# Fitting a nanobody to an acidic protein surface

An acidic protein surface poses a problem of exchange. Its carboxylates are well solvated, so a binder that covers them must make up for the water it displaces while also fitting the nonpolar side chains among them. The target here, a regulator of ribonuclease activity B domain-containing protein from Pseudomonadota, presented such a mixed surface, built from helix, strands and loops.

Target sequence: MTPTTHDYDAQRQETFDTFGEADVDLPERAVVDFLFFVEEADANWQAFEAELHTRGFETRREDEGDTLAASIGPILITAEEIWAQERVATEIALRHDFYPDGWELDVEVDDDADGED

Starting nanobody (VHH) sequence: EVQLVESGGGLVKPGGSLRLSCAASGFAVSDYYMAWFRQAPGKEREFVSAIRPQGRSFYVDSVKGRFTISRDNAKNSLYLQMNSLRAEDTAVYYCAAASIGGTQPELFDYWGQGTLVTVSS

Here is the predicted structure of the unmutated complex.
């Protein structure tokens, strides 16, 4: 249950501002990891993961603690494309009492033309 | 002017411990993805650990349970506590900062000069 309305406009603005702040050349495409944390000990991680999987995300539980990564891609690394996926994942997360904690790029340095092993 | 200055490297025997420090200036460490990378002789620079702006940390598998990243926002500093050191941990360790997080060196905007850690019998 989500006790308060999440401010999607603020989240979008933060994602767009991040692109304005980056001082390096970004890859054209990459896997993006969207991070979510939980505060409740009885959260249903499996249900959250299952719903993410239906929308094309892969999932990974980080550390021993409270963070789940929802990964998708490779996608175009633009503010618009990242936000589109971030919003989808966030809507799912809030239904399961997980809260957004930003996103990261998972870049393979050997290029996008070779197989991933 | 942005600067990152590492310290705390040195020579230690296997199983020993070291604590690395990184003093940042020109930006607030709490606003950036702060990370440690390392580079062994003849190898590419590799990701070790990061602490995200919100304070959550992430580690490469080979150092989990042995290394702890932390930051002190009041001192504007980043730390890496390294325990149970092994010969394969021998490398120059670099402090780095990025606006967009990730594990690839190309994503990081600012770099320190590095501090040498040697683990040898």
């Amino acid at each position: 249950m989500t006790p308060t309305t999440h401010d999607y406009d603020a989240q979008r603005q933060e994602t767009f501002d991040t692109f304005g702040e980056a001082d390096v050349d970004l890859p054209e495409r990459a896997v993006v990891d969207f991070l979510f944390f939980v505060e409740e000990a009885d959260a249903n991680w499996q249900a959250f993961e299952a719903e993410l999987h239906t929308r094309g995300f892969e999932t990974r539980r980080e550390d021993e603690g409270d963070t789940l990564a929802a990964s998708i891609g490779p996608i175009l690394i633009t503010a618009e494309e990242i936000w589109a996926q971030e919003r989808v994942a966030t809507e799912i997360a809030l239904r399961h009492d997980f809260y957004p904690d930003g996103w990261e790029l998972d870049v393979e340095v050997d290029d996008d033309a070779d197989g991933e092993d | 002017e942005v600067q990152l200055v590492e310290s705390g490297g040195g020579l230690v025997k296997p199983g020993g411990s070291l604590r690395l420090s990184c003093a940042a200036s020109g930006f607030a460490v709490s606003d950036y993805y702060m990370a440690w990378f390392r580079q062994a002789p003849g190898k590419e620079r590799e990701f070790v650990s990061a602490i995200r702006p919100q304070g959550r940390s992430f580690y490469v598998d080979s150092v989990k349970g042995r290394f702890t990243i932390s930051r002190d926002n009041a001192k504007n500093s980043l730390y890496l506590q390294m325990n149970s050191l092994r010969a394969e941990d021998t490398a120059v360790y670099y402090c780095a900062a990025a606006s967009i997080g990730g594990t690839q060196p190309e994503l990081f905007d600012y770099w320190g000069q590095g501090t040498l850690v040697t683990v040898s019998s």

All structures and outcomes below were computed rather than measured, and are best read as plausible but untested predictions. Residues are numbered sequentially along each chain, without an antibody numbering scheme. Each mutant was made from, and compared with, the current lead, which at first was the starting nanobody.

## E106N

Carrying E106N in CDR3, the binder was predicted to bind like the current lead, and the mutation was not kept. The glutamate had only grazed target V24 and D25, and asparagine did the same. Removing a negative charge near an acidic loop might have relieved repulsion, but this side chain was probably too peripheral to matter.

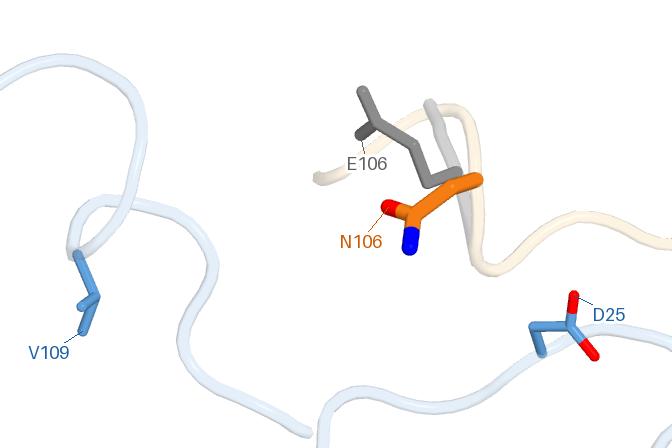
E106N near target D25 and V109, with the old side chain in gray, the new one in orange and target residues in blue. Here and below, any dashes link polar atoms that lie close in one sampled model; the description keeps to bonds found in a majority of the models.

## S99K

The CDR3 mutation S99K gave a complex predicted to be tighter, and this mutant became the current lead. Serine had rested against target E21 and hydrogen-bonded to its backbone. Lysine gave up that bond but formed a salt bridge with the E21 carboxylate and lay against both E21 and A22. Its long, positively charged side chain apparently offered both charge pairing and broader packing.

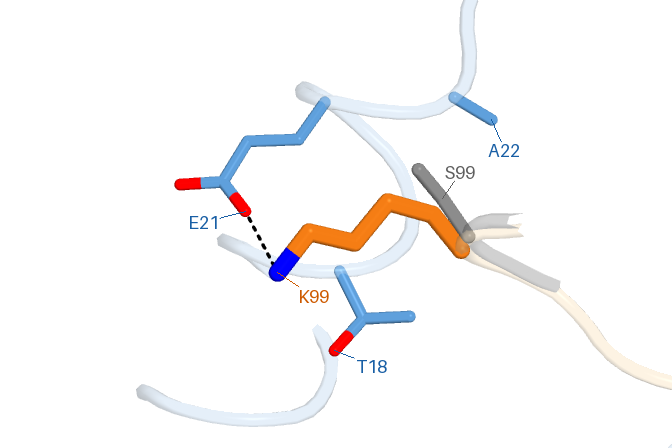
S99K with target T18, E21 and A22.

## R52K

With R52K applied in CDR2, predicted binding was greatly reduced, so arginine stayed. It had lain against target L35 and formed salt bridges with target E62 and E104. The lysine mutant could not be placed reliably on the target, leaving no new contacts to interpret. Since the charge was conserved, the loss suggested a need for arginine's broad guanidinium group, which spans neighboring carboxylates more readily than an amine does.

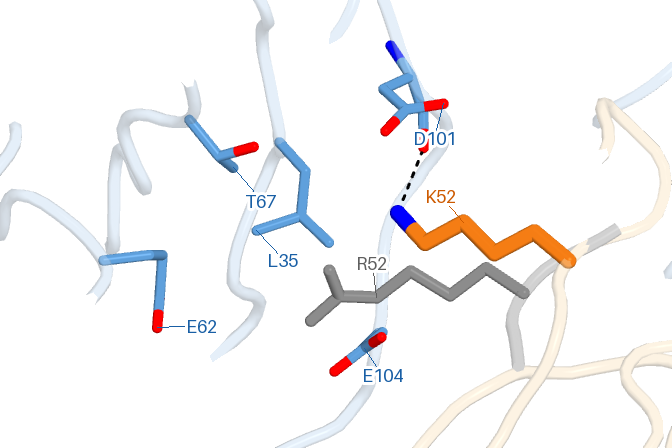
R52K with target L35, E62 and E104.

## Q54S

Carrying Q54S in CDR2, the binder was predicted to bind better and replaced the current lead. Glutamine had simply leaned on target D101, whereas serine hydrogen-bonded to it. Nearby, binder R56 lost its salt bridge to D101 but gained packing against target D66. The short side chain probably held its hydroxyl at a suitable distance from D101, although the shift at R56 may also have affected the balance.

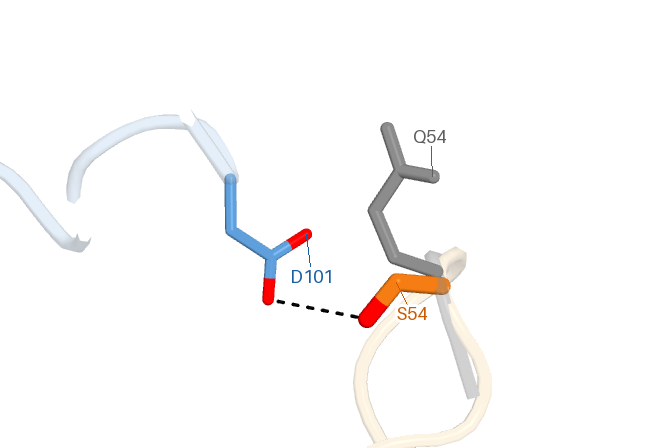
Q54S beside target D101.

## R56F

R56F, also in CDR2, gave a far looser complex in the prediction and was discarded. Phenylalanine preserved the arginine's packing against target F37 and D66 but could not form its salt bridge with D66. The ring thus lay against a carboxylate without compensating its charge, a likely cost that contact with the aromatic F37 did not repay.

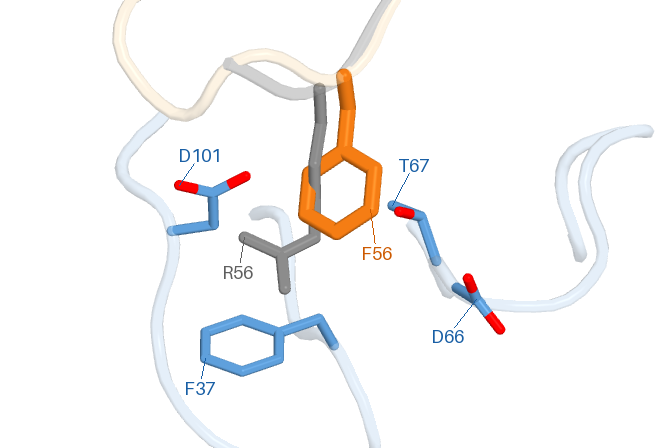
R56F with target F37, D66, T67 and D101.

## Y110D

With Y110D applied at the end of CDR3, predicted binding was maintained, and the current lead kept its tyrosine. Neither side chain made a persistent contact with the target, which probably explained why an added negative charge was tolerated.

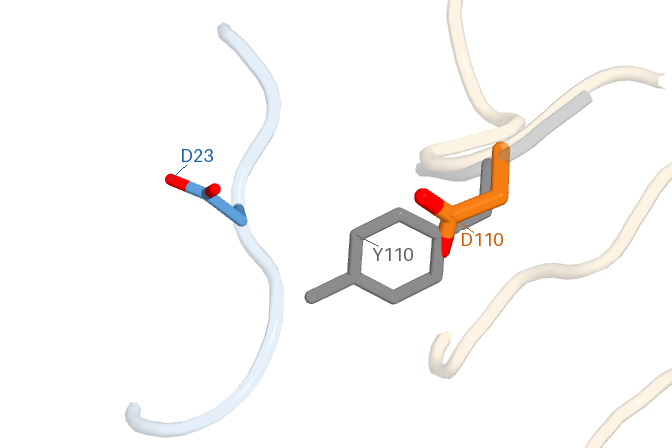
Y110D with target D23.

## R56I

Carrying R56I in CDR2, the binder was predicted to bind worse than the current lead, and the mutation was dropped. Arginine's salt bridge to target D66 and its packing against F37 and D66 gave way to glancing contacts with target T67 and D101. The short, branched isoleucine seemed to lack both reach and charge. The contacts did not explain why it cost less than phenylalanine.

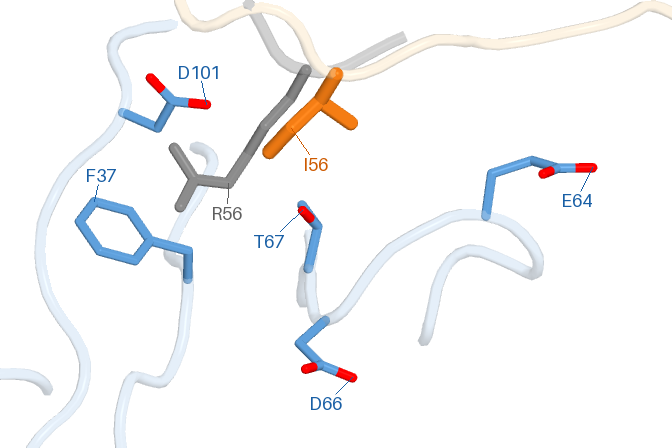
R56I with target F37, D66, T67 and D101.

## A28T

The CDR1 mutant A28T was practically indistinguishable from the current lead in predicted binding and was not pursued. Neither alanine nor threonine engaged the target steadily, so the added hydroxyl presumably had no partner across the interface.

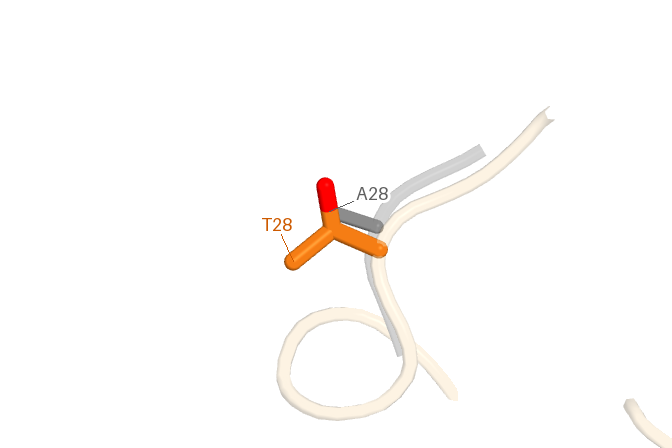
A28T, with no target residue near enough to be drawn.

## L107S

With L107S applied in CDR3, predicted binding fell sharply, and leucine was retained. It had packed against L105 on a target strand, whereas serine lost that contact and merely brushed target V24. Two leucines in contact shield each other from water, and a small polar residue probably left this nonpolar patch poorly covered.

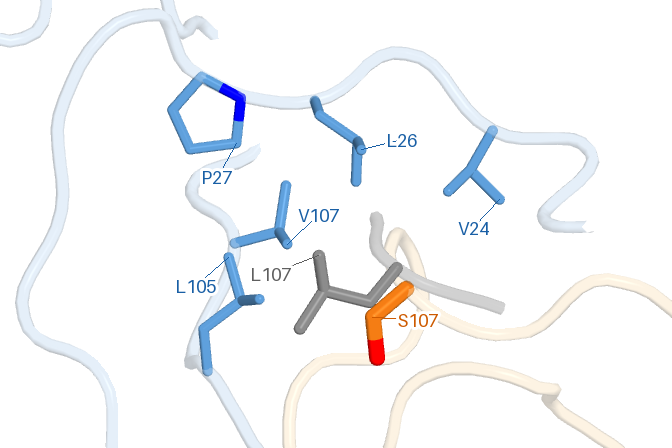
L107S with target V24, L26, P27, L105 and V107.

## I100H

Carrying I100H in CDR3, the binder was predicted to bind far worse, so the current lead stood. Isoleucine had nestled among target T18, A22, L26, W103 and L105, a largely hydrophobic cluster where helix, loop and strand met. Histidine still reached T18, L26 and W103 but lost A22 and L105. Its flat, polar ring was probably a poor substitute for a branched hydrocarbon in both shape and ease of burial.

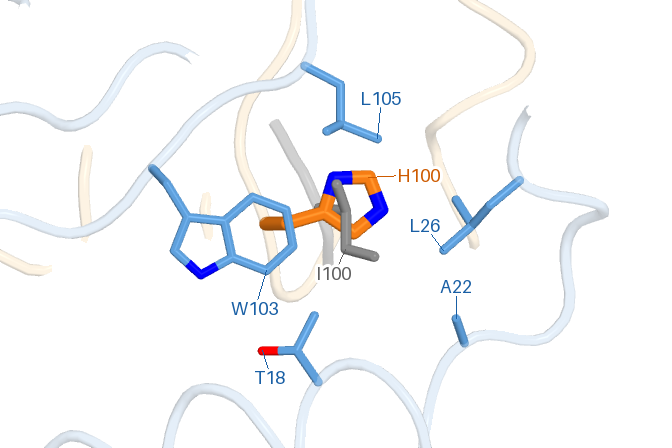
I100H among target T18, A22, L26, W103 and L105.

## S54Y

S54Y in CDR2 made the modelled binding much weaker, and serine was kept. Tyrosine exchanged the hydrogen bond to target D101 for one to target E14, while binder R56 lost its packing against target D66. The ring apparently carried the hydroxyl beyond D101 and unsettled the neighboring arginine. Together with Q54S, this result suggested that the position suited a small hydrogen-bond donor.

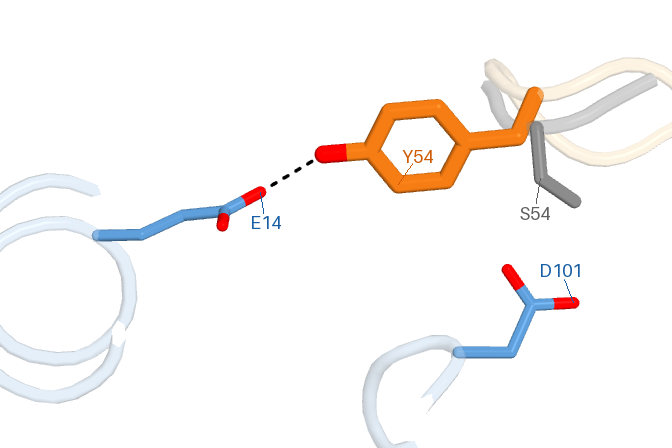
S54Y with target E14 and D101.

## D109P

With D109P applied in CDR3, predicted binding was enhanced, and the mutant became the current lead. The aspartate had lain against target D23 and hydrogen-bonded to its backbone, an arrangement that brought two acidic residues together. Proline lost the bond but packed against both D23 and V24. In addition, binder Y110 now rested on D23 and hydrogen-bonded to it, and binder R56 regained its salt bridge with target D101. Charge removal, a stiffer loop and these new contacts could all have contributed, and the mutant did not separate them.

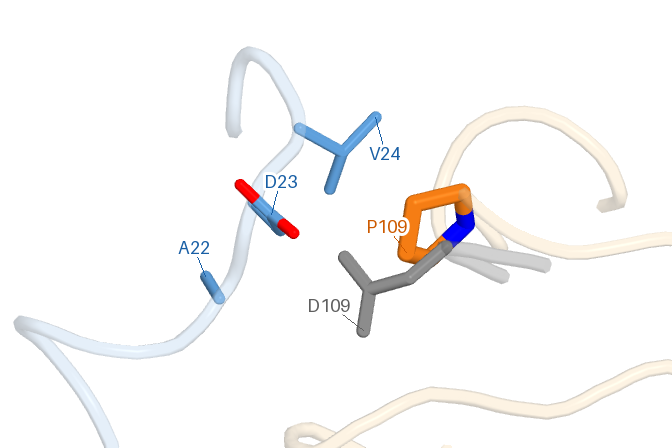
D109P with target A22, D23 and V24.

## I100Y

Carrying I100Y in CDR3, the binder was predicted to bind far worse than the current lead, and isoleucine stayed. Like histidine, tyrosine contacted target T18, L26 and W103 but lost A22 and L105.

The change also spread through the interface. Binder R52 gained packing against target D101, and backbone hydrogen bonds appeared from binder S54 to target D101 and from binder G101 to target W103. However, binder R56 and K99 lost their respective salt bridges to target D101 and E21, and binder P109 no longer packed against target D23. The large ring probably fitted only by displacing its surroundings.

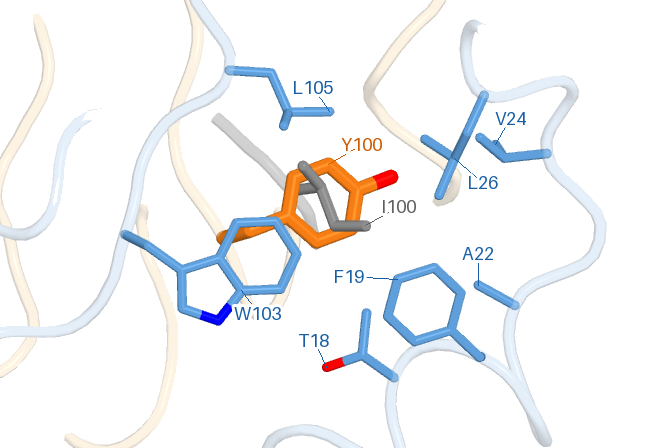
I100Y among target T18, A22, L26, W103 and L105.

## E106D

E106D in CDR3 left predicted binding essentially unchanged and was not adopted. Glutamate had skimmed target V24 and D25, and the shorter aspartate skimmed only V24. The charge was conserved, and the lost contact was presumably too faint to matter.

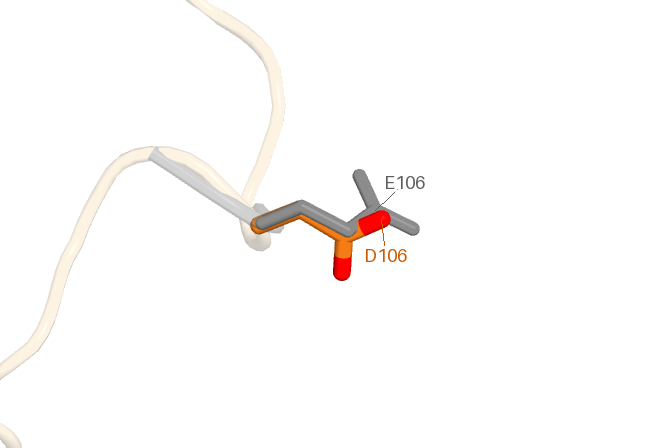
E106D, shown without target residues.

## E106N in the S99K, Q54S, D109P background

With E106N applied to CDR3 of the current lead, predicted binding was again maintained, and glutamate remained. Asparagine kept the marginal contacts with target V24 and D25 and added an equally light one with target V107. Among the residues tried here, neither length nor charge appeared important.

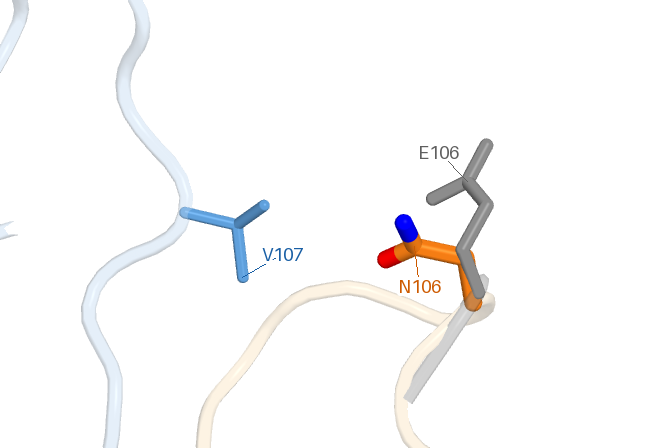
E106N with target V107.

## Q104Y

Carrying Q104Y in CDR3, the binder was predicted to bind about as well as the current lead, which was left unchanged. Glutamine had scarcely reached target V109, whereas tyrosine hydrogen-bonded to target D106 and lay along target D106, V107 and E108. These contacts did not explain the neutral outcome, although the cost of desolvating acidic residues may have offset them.

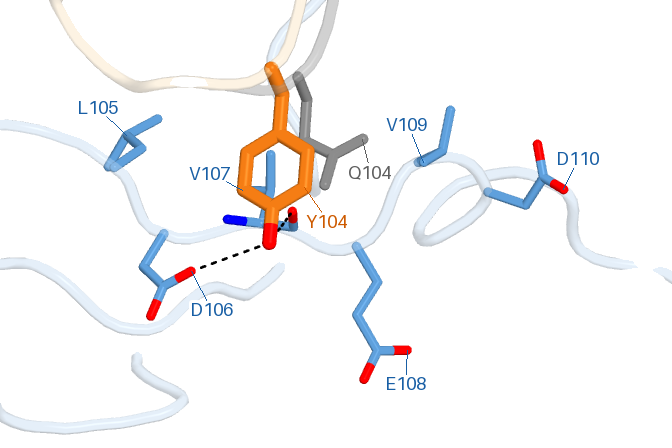
Q104Y with target D106, V107, E108 and V109.

## R56Y

The CDR2 mutation R56Y gave much weaker predicted binding and was rejected. Arginine had packed against target F37 and D66 and formed salt bridges with both D66 and D101. Tyrosine made only faint contact with target D66, T67 and D101. Phenylalanine, isoleucine and tyrosine all lacked a positive charge, the simplest explanation for their shared disadvantage between these aspartates.

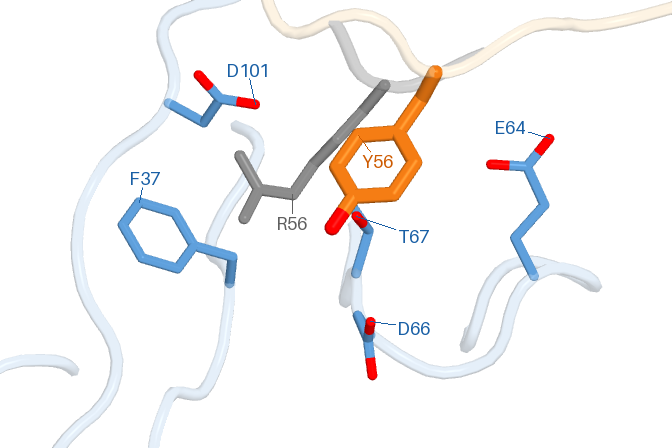
R56Y with target F37, D66, T67 and D101.

## R52Y

With R52Y applied in CDR2, predicted binding was greatly reduced, and arginine was retained. Tyrosine kept the contact with target L35 and both packed against and hydrogen-bonded to target E104, but the salt bridges to E62 and E104 were gone. Binder Y33 also lost its contact with E104, and binder R56 its contact with target F37. Neither a neutral donor nor lysine's charge had sufficed, suggesting that this position depended on arginine's charge and geometry together.

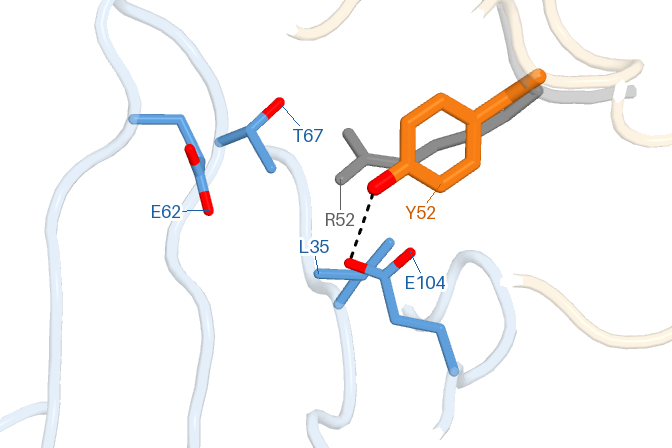
R52Y with target L35, E62, T67 and E104.

## Y110Q

Carrying Y110Q in CDR3, the binder was predicted to bind like the current lead, and the mutation was not kept. Tyrosine's hydrogen bond and packing with target D23 dwindled to a light touch. Those contacts apparently contributed little, which made them an unlikely main source of the gain from D109P.

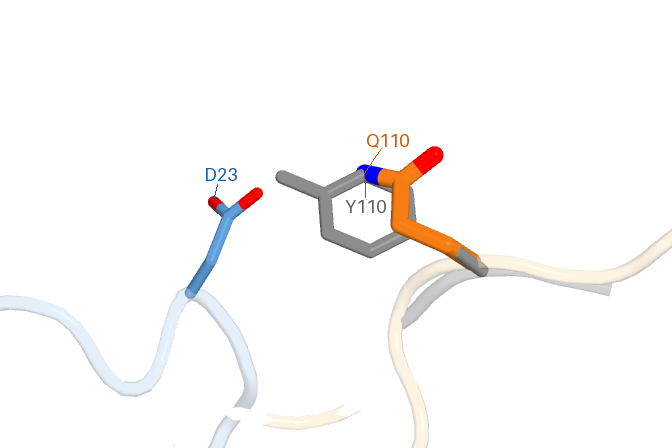
Y110Q beside target D23.

## The resulting design

The best design combined S99K, Q54S and D109P. It was predicted to bind far better than the starting nanobody, and its interface was modelled with confidence.

Final sequence: EVQLVESGGGLVKPGGSLRLSCAASGFAVSDYYMAWFRQAPGKEREFVSAIRPSGRSFYVDSVKGRFTISRDNAKNSLYLQMNSLRAEDTAVYYCAAAKIGGTQPELFPYWGQGTLVTVSS

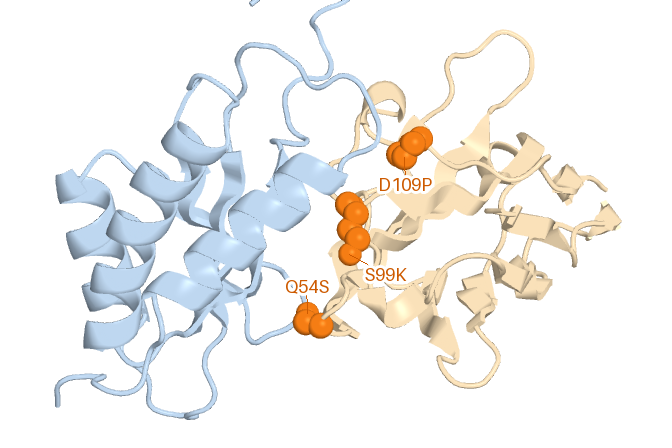
The whole final complex, with the target in pale blue, the binder in pale orange and the side chains changed by S99K, Q54S and D109P as orange spheres.

## What this target wants from a binder

The predictions favored positive side chains placed directly against the target's carboxylates: binder R52 against E62 and E104, R56 against D66 and D101, and K99 against E21. They also favored a small hydrogen-bond donor, serine, at binder position 54 opposite target D101.

At the hydrophobic patch, they favored branched aliphatic residues, with binder I100 among target A22, L26, W103 and L105, and binder L107 against target L105. A backbone hydrogen bond joined binder G101 to that same target leucine. Beside target D23, proline was preferred to aspartate at binder position 109.

The changes to avoid were replacing either arginine (even with lysine at 52), introducing tyrosine at 54, placing a polar ring at 100 and shrinking 107 to serine. Binder positions 28, 104, 106 and 110 tolerated the substitutions tried but gained nothing from them, even when the new side chain made more contact with the target.